# Designing a nanobody against Ignicoccus dihydroorotate dehydrogenase

The target is dihydroorotate dehydrogenase from Ignicoccus.

Target sequence: MIIISTLPNREDAKKIARTLVEKRLVACAWVLGEIQSFYIWKDQLQEDEETVLVLKVPKEKASEAINELRNLHPYEVPEIIAVEADYVLPEYLKWAKEVCEK

Starting nanobody, numbered sequentially along the chain: EVQLVESGGGLVQPGGSLRLSCVGSGRTSSINAVGWYRQAPGQEPEFLARILGKTVTVYADSVKGRFTISRDLAKSTVYLQMDYLKPEDTAVYYCNAYTGFPSGQAWGQGTQVTVSS

This is the structural model for those sequences.
């Protein structure tokens, strides 16, 4: 399973990524560089710079990973989107499950 | 709505210590993270520290080892302990939280810290 979230800065994203991996709640985490986000808030176009966090998580651990991500996330209502993978290389999946079982 | 109020600033000699407080009111149960920033006249605001959730902390390199952020959830209060203060630490100190969807922020009014002999 892939979990996607956005954070206000790289430092928060890196700290959250490190914390989740160290706790073995996720197998791997990416911190992707600055993006621009566009959306409507109170009928006005908003433009923000954000950092993307991508987590690779065995399905069995996804609820725990999401709960901890919410607890650490600086936003009151964070963007957290989970996507199931149609295919994962079996050796990668085995490794991911083993890392998160400890 | 969330309101933040800083206190604890003042005049201190170099090498001294101060503890700043950031007290939240209103919808404080929805605040996951509180940060501290400072701004000297004519400068951009500088990030100092943030506490994420209960105990996870992020520090700027300029203050690691001298500043400690902590949180008392029951009092809706976040502290910034500042040790070994230098004249360069002179600034207005602000606390900040994210409120609402990603563009919302709450800022306190600021508290002045002056480090001078």
């Amino acid at each position: 399973m892939i979990i996607i979230s956005t954070l206000p800065n790289r430092e928060d994203a890196k700290k959250i990524a490190r914390t989740l991996v160290e706790k073995r709640l996720v197998a791997c985490a990416w911190v992707l560089g600055e993006i621009q986000s566009f959306y409507i808030w109170k009928d006005q176009l908003q433009e923000d710079e954000e950092t993307v966090l991508v987590l690779k998580v065995p399905k069995e651990k996804a609820s725990e990973a999401i709960n901890e991500l919410r607890n650490l996330h600086p936003y009151e209502v964070p963007e957290i989107i989970a996507v199931e993978a149609d295919y994962v290389l079996p050796e990668y999946l085995k490794w991911a499950k083993e890392v998160c079982e400890k | 709505e969330v309101q933040l109020v800083e206190s604890g600033g003042g005049l201190v000699q170099p090498g001294g210590s101060l503890r700043l407080s950031c007290v939240g009111s209103g919808r404080t149960s929805s605040i996951n993270a509180v940060g501290w920033y400072r701004q000297a006249p004519g400068q951009e605001p500088e990030f100092l520290a943030r506490i994420l959730g209960k105990t996870v902390t992020v520090y700027a390199d300029s203050v690691k080892g001298r500043f400690t952020i902590s949180r008392d959830l029951a009092k809706s209060t976040v502290y910034l302990q500042m040790d070994y203060l230098k004249p360069e630490d002179t600034a207005v100190y602000y606390c900040n939280a994210y409120t609402g969807f990603p563009s919302g922020q709450a800022w306190g009014q600021g508290t002045q810290v002056t480090v001078s002999s």

Nothing here is measured: structures and binding effects alike are computational predictions.

## 1. V58I+F101R

The binder's Val58, in CDR2, rests against target Glu11 and Lys15, while Phe101, in CDR3, meets target Tyr39, Trp41 and Val77. Is the predicted effect of V58I+F101R on affinity positive, negative or null?

Positive, and this becomes the running best. Ile58 touches target Asp12 and Lys15. Arg101 keeps the aromatic contacts and adds salt bridges to target Glu50 and Glu79. Charge pairing plausibly helps, though neither substitution is tested alone.

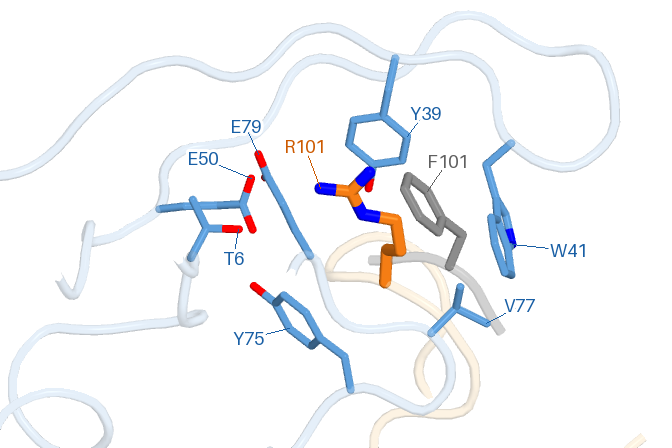
F101R near target Tyr39, Glu50 and Glu79, with the old side chain gray, the new one orange and target residues blue. Here and below, any dashes link polar atoms that lie close in one sampled model; some don't hold up in repeat predictions, and the text doesn't count them.

## 2. L52Y+S103A

Leu52, in CDR2, contacts target Ile16 and Leu72. Ser103, in CDR3, hydrogen-bonds to target Tyr39 and Gln46. Is L52Y+S103A a gain, a loss or a wash?

A large predicted loss, with no reliable bound structure. Alanine lacks serine's hydrogen-bonding hydroxyl, a possible cause that this pair cannot establish.

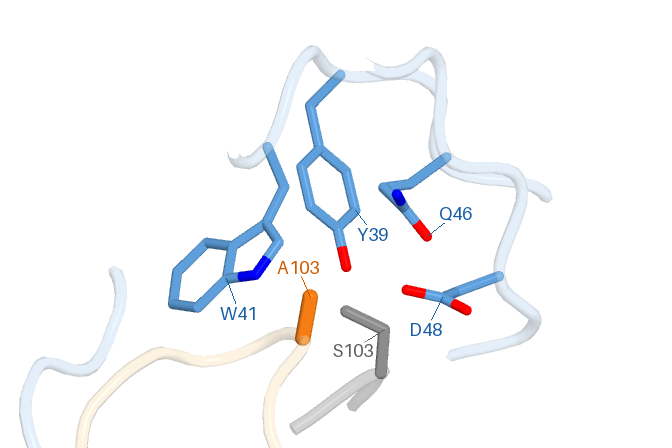
S103A beside target Tyr39, Gln46 and Asp48.

## 3. T99V+G100Q

In CDR3, Thr99 grazes target Trp41 and Glu76, and Gly100 bonds backbone to backbone with that glutamate. Is T99V+G100Q worth pursuing?

No, it is predicted to bind worse. Val99 takes over the backbone bond, and Gln100 reaches target Trp41 and Val77. However, the binder's Ser30 loses its hydrogen bond to target Glu76, which may contribute.

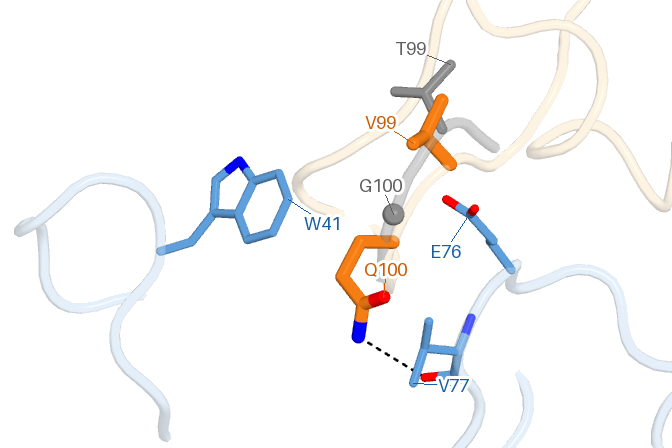
T99V+G100Q beside target Trp41, Glu76 and Val77.

## 4. Y98P+P102E

In CDR3, Tyr98 lies against target Pro8, Pro74 and Tyr75, and Pro102 against target Asp48, Glu50 and Tyr75. Which should bind more strongly, Y98P+P102E or the running best?

The running best is predicted to win by far, and the variant cannot be placed confidently. Removing an aromatic ring could hurt, as could putting glutamate among acidic residues.

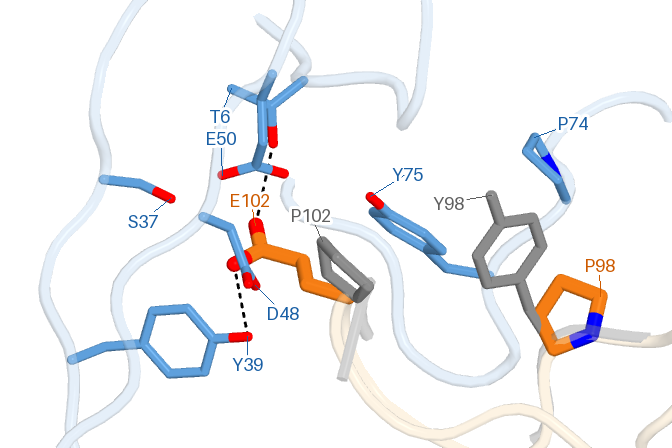
Y98P+P102E near target Asp48, Glu50, Pro74 and Tyr75.

## 5. L52Y+I58L

Leu52 sits on target Ile16 and Leu72, and Ile58 on target Asp12 and Lys15. How does L52Y+I58L affect binding?

Favourably: predicted binding improves, and both substitutions carry forward. Tyr52 keeps leucine's contacts, reaches target Lys15 and hydrogen-bonds to target Asp12. Leu58 touches target Glu11, and the binder's Asn32 gains contact with target Asn71.

Tyrosine seems suited to this partly greasy, partly charged helical surface, though Leu58 may share the credit. Its acceptance here points toward S103A as the problem in design 2.

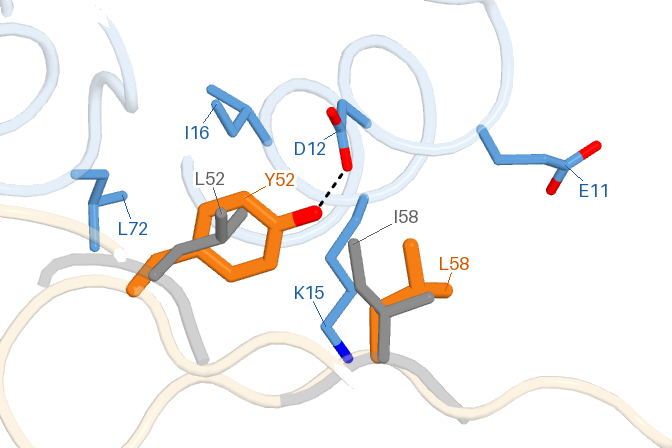
L52Y+I58L against target Glu11, Asp12, Lys15, Ile16 and Leu72.

## 6. R50Y+Y98F

Arg50, in CDR2, forms a salt bridge with target Asp12, while Tyr98 covers target Pro8, Pro74 and Tyr75. Is the computed effect of R50Y+Y98F positive, negative or null?

Strongly negative, leaving no trustworthy complex. The lost salt bridge is a natural suspect, but the hydroxyl of Tyr98 may matter too.

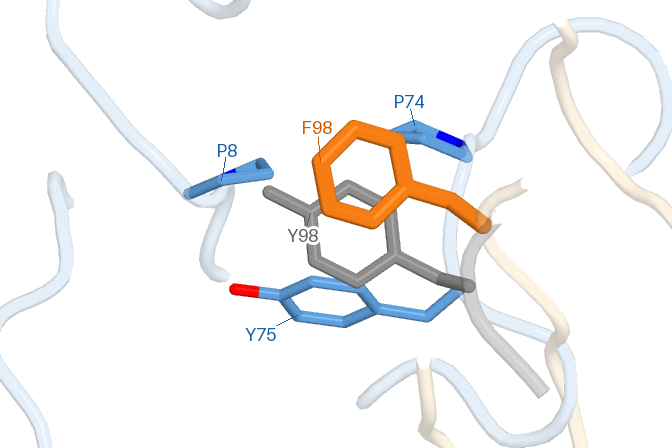
Y98F laid onto the earlier design's pose, near target Pro8, Pro74 and Tyr75.

## 7. Y98W+S103L

Tyr98 occupies that same proline-rich patch, and Ser103 hydrogen-bonds to target Tyr39 and touches target Gln46. A quick check on Y98W+S103L: gain, loss or wash?

A predicted loss. Trp98 keeps tyrosine's partners, while Leu103 meets target Gln46 and Asp48 without serine's hydrogen bonds. The binder's Ser30 also loses its bond to target Glu76. Nonpolar bulk seems a poor trade for these polar contacts, though either substitution could be responsible.

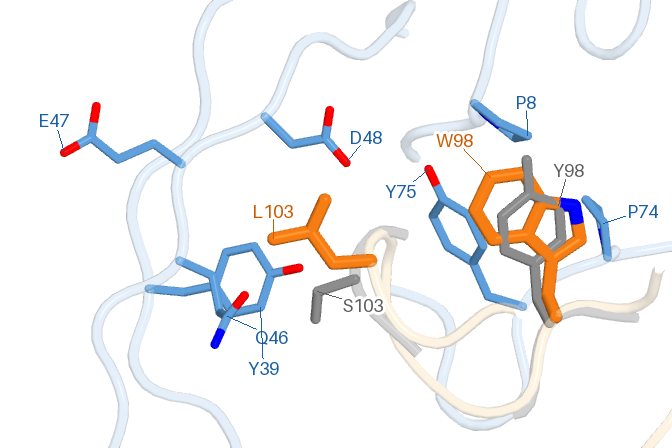
Y98W+S103L among target Pro8, Tyr39, Gln46 and Tyr75.

## 8. L58I+G100S

Leu58 touches target Glu11, and Gly100 pairs with the backbone of target Glu76 and Val77. Is L58I+G100S worth keeping?

No, modelled binding is far worse, with no dependable pose. Isoleucine is tolerated in design 1, so serine may be disturbing the backbone pairing. Alternatively, Ile58 may fit less well now that Tyr52 is present.

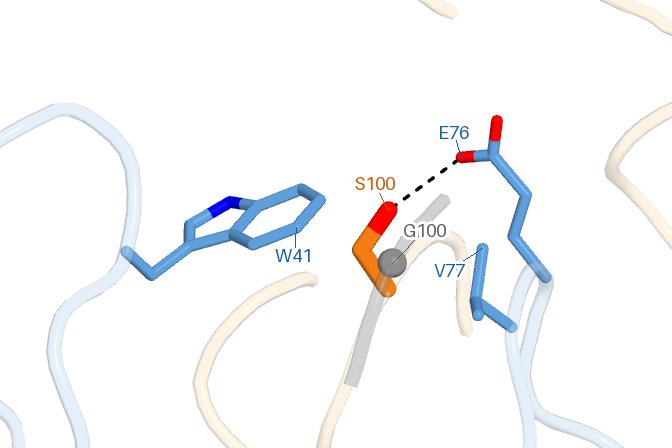
G100S beside target Trp41, Glu76 and Val77.

## 9. Y98P

This time the only change removes the ring that meets target Pro8, Pro74 and Tyr75. Which ranks higher for predicted binding, Y98P or the running best?

The running best, by a wide margin, as the variant finds no convincing placement. Proline probably sacrifices aromatic packing while constraining the backbone. This substitution could therefore explain design 4 without any harm from P102E.

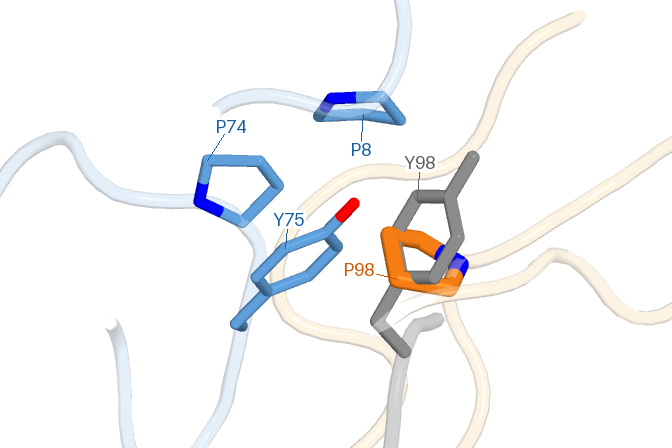
Y98P facing target Pro8, Pro74 and Tyr75.

## 10. L58E

Leu58 leans on target Glu11. What does L58E do to binding?

Predicted binding suffers badly, and the pose becomes uncertain. The new carboxylate would sit near target Glu11 and Asp12, making repulsion a likely reason.

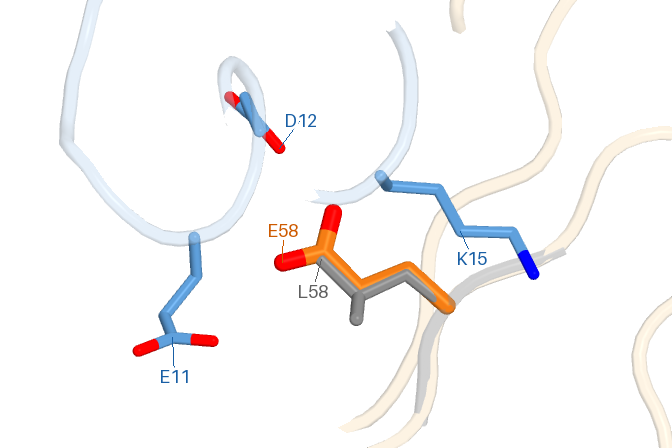
L58E laid onto the earlier design's pose, near target Glu11, Asp12 and Lys15.

## 11. Y52K

Tyr52 spans target Asp12, Lys15, Ile16 and Leu72. Is the expected effect of Y52K on affinity positive, negative or null?

Sharply negative, with no credible complex. Lysine could in principle pair with the aspartate, but it probably covers the hydrophobic patch less well than leucine or tyrosine.

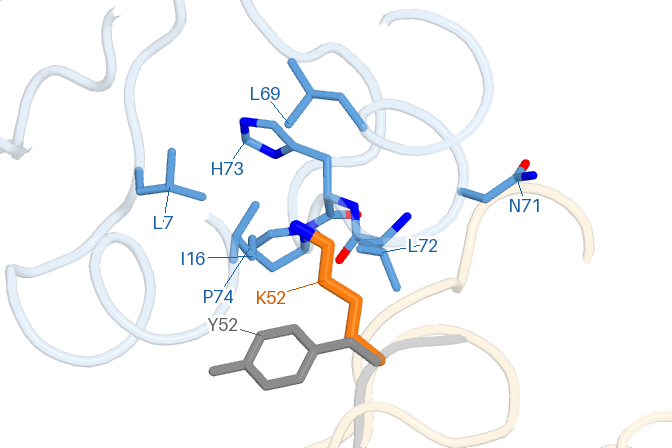
Y52K laid onto the earlier design's pose, near target Ile16, Leu72 and Pro74.

## 12. G53S

Gly53, in CDR2, only brushes target Asn71 and Leu72. Does G53S bring a gain, a loss or a wash?

A computed loss. Ser53 still skims target Leu72, and the binder's Asn32 loses contact with target Asn71. These small shifts do not clearly explain the result.

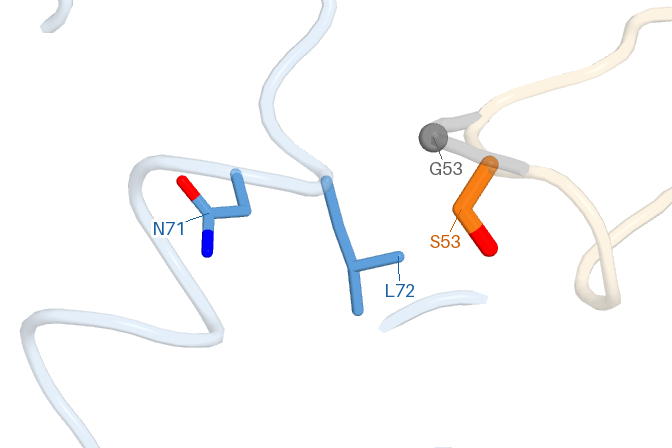
G53S beside target Asn71 and Leu72.

## 13. N32S+Y98N

Asn32, in CDR1, hydrogen-bonds to the backbone of target Arg70 and His73. Tyr98 rests on target Pro8, Pro74 and Tyr75. Does N32S+Y98N merit pursuing?

No, it is expected to bind far worse, and its placement is unreliable. Both side chains shrink, so either may fall short of its partners.

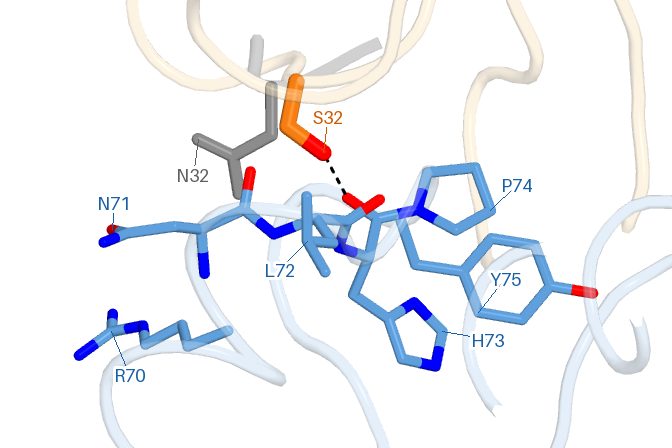
N32S near target Arg70, Asn71 and His73.

## 14. N32D+S103Q

Asn32 bonds to that same target backbone, and Ser103 to target Tyr39. Which looks stronger, N32D+S103Q or the running best?

The running best is predicted to be much stronger, and the variant has no well-defined pose. Aspartate cannot donate hydrogen bonds as asparagine's amide does, and glutamine may be too long for serine's place. Their effects cannot be separated here.

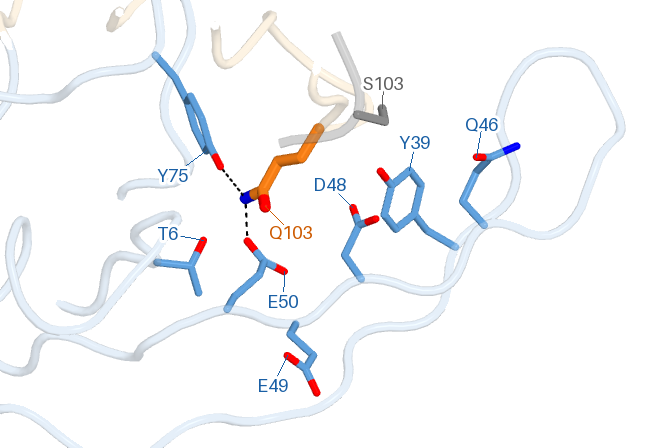
S103Q among target Tyr39, Gln46 and Asp48.

## 15. G100N

Gly100 makes backbone hydrogen bonds with target Glu76 and Val77. How does binding respond to G100N?

Unfavourably, according to the prediction. Asn100 touches target Trp41 but gives up the backbone bonds, and the new contact apparently fails to compensate.

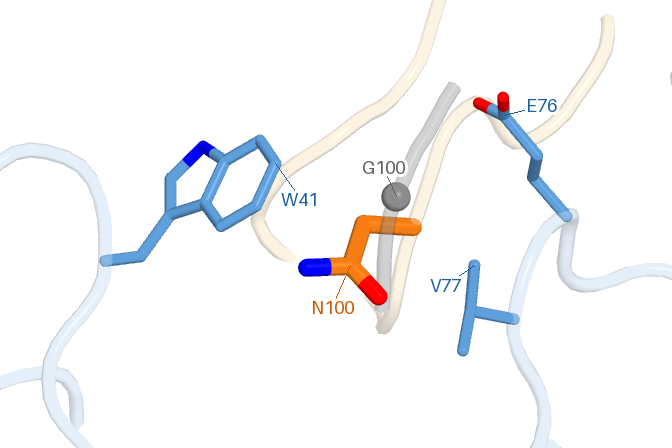
G100N beside target Trp41, Glu76 and Val77.

## 16. P102K

Pro102 sits among target Tyr39, Asp48, Glu50 and Tyr75. Is the modelled effect of P102K on affinity positive, negative or null?

Positive, making this the running best. Lys102 hydrogen-bonds to the backbone of target Pro8 and Glu49 and lies along target Asp48 and Tyr75. The binder's Ser103 gains a bond to target Asp48, while Asn32 loses its bond to target His73. Lysine's long, positive side chain likely suits these backbone carbonyls and acidic surroundings.

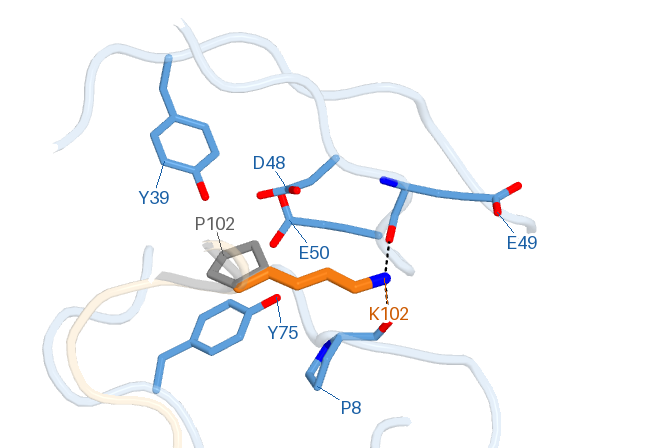
P102K among target Pro8, Asp48, Glu49 and Tyr75.

## 17. G100Y

Gly100 still pairs with the backbone of target Glu76 and Val77. Is G100Y a gain, a loss or a wash?

A predicted wash, so glycine stays. Tyr100 loses the backbone bonds but settles against target Tyr39 and Trp41. The binder's Ser103 also meets those rings, while losing a bond to target Asp48. Aromatic packing may repay a cost that asparagine cannot.

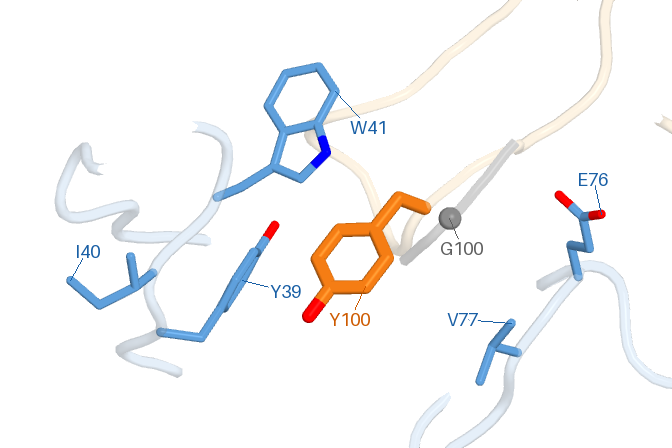
G100Y near target Tyr39, Trp41, Glu76 and Val77.

## What this target wants from a binder

The best design overall is design 16, carrying L52Y+V58L+F101R+P102K. It is predicted to bind far better than the start, with a confidently modelled interface.

Final sequence: EVQLVESGGGLVQPGGSLRLSCVGSGRTSSINAVGWYRQAPGQEPEFLARIYGKTVTLYADSVKGRFTISRDLAKSTVYLQMDYLKPEDTAVYYCNAYTGRKSGQAWGQGTQVTVSS

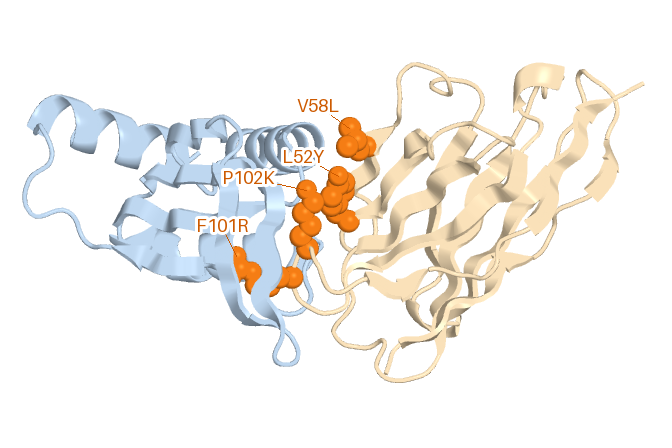
The final complex, with the target pale blue, the binder pale orange and side chains that differ from the start as orange spheres.

In CDR3, the predictions favour long, positive side chains: Arg101 toward target Glu50 and Glu79, and Lys102 toward the backbone of target Pro8 and Glu49. Only the lysine's benefit is shown in isolation. They also favour Tyr98 against the target's prolines and a small hydrogen-bonding serine at 103. Glycine at 100 preserves backbone pairing, and tyrosine is the only tested replacement that matches it.

In CDR2, they favour tyrosine at 52 across the mixed helical surface, a hydrophobic residue at 58 and glycine at 53, with Arg50 retained against target Asp12. In CDR1, Asn32 bonds to the target backbone, while Arg27 and Ser30, never varied, hold target Glu76.

The clearest things to avoid are glutamate at 58, lysine at 52 and proline at 98, followed by serine at 53 and asparagine at 100. Designs replacing Asn32, Arg50 or Ser103 also fare poorly in the predictions, though always alongside another substitution.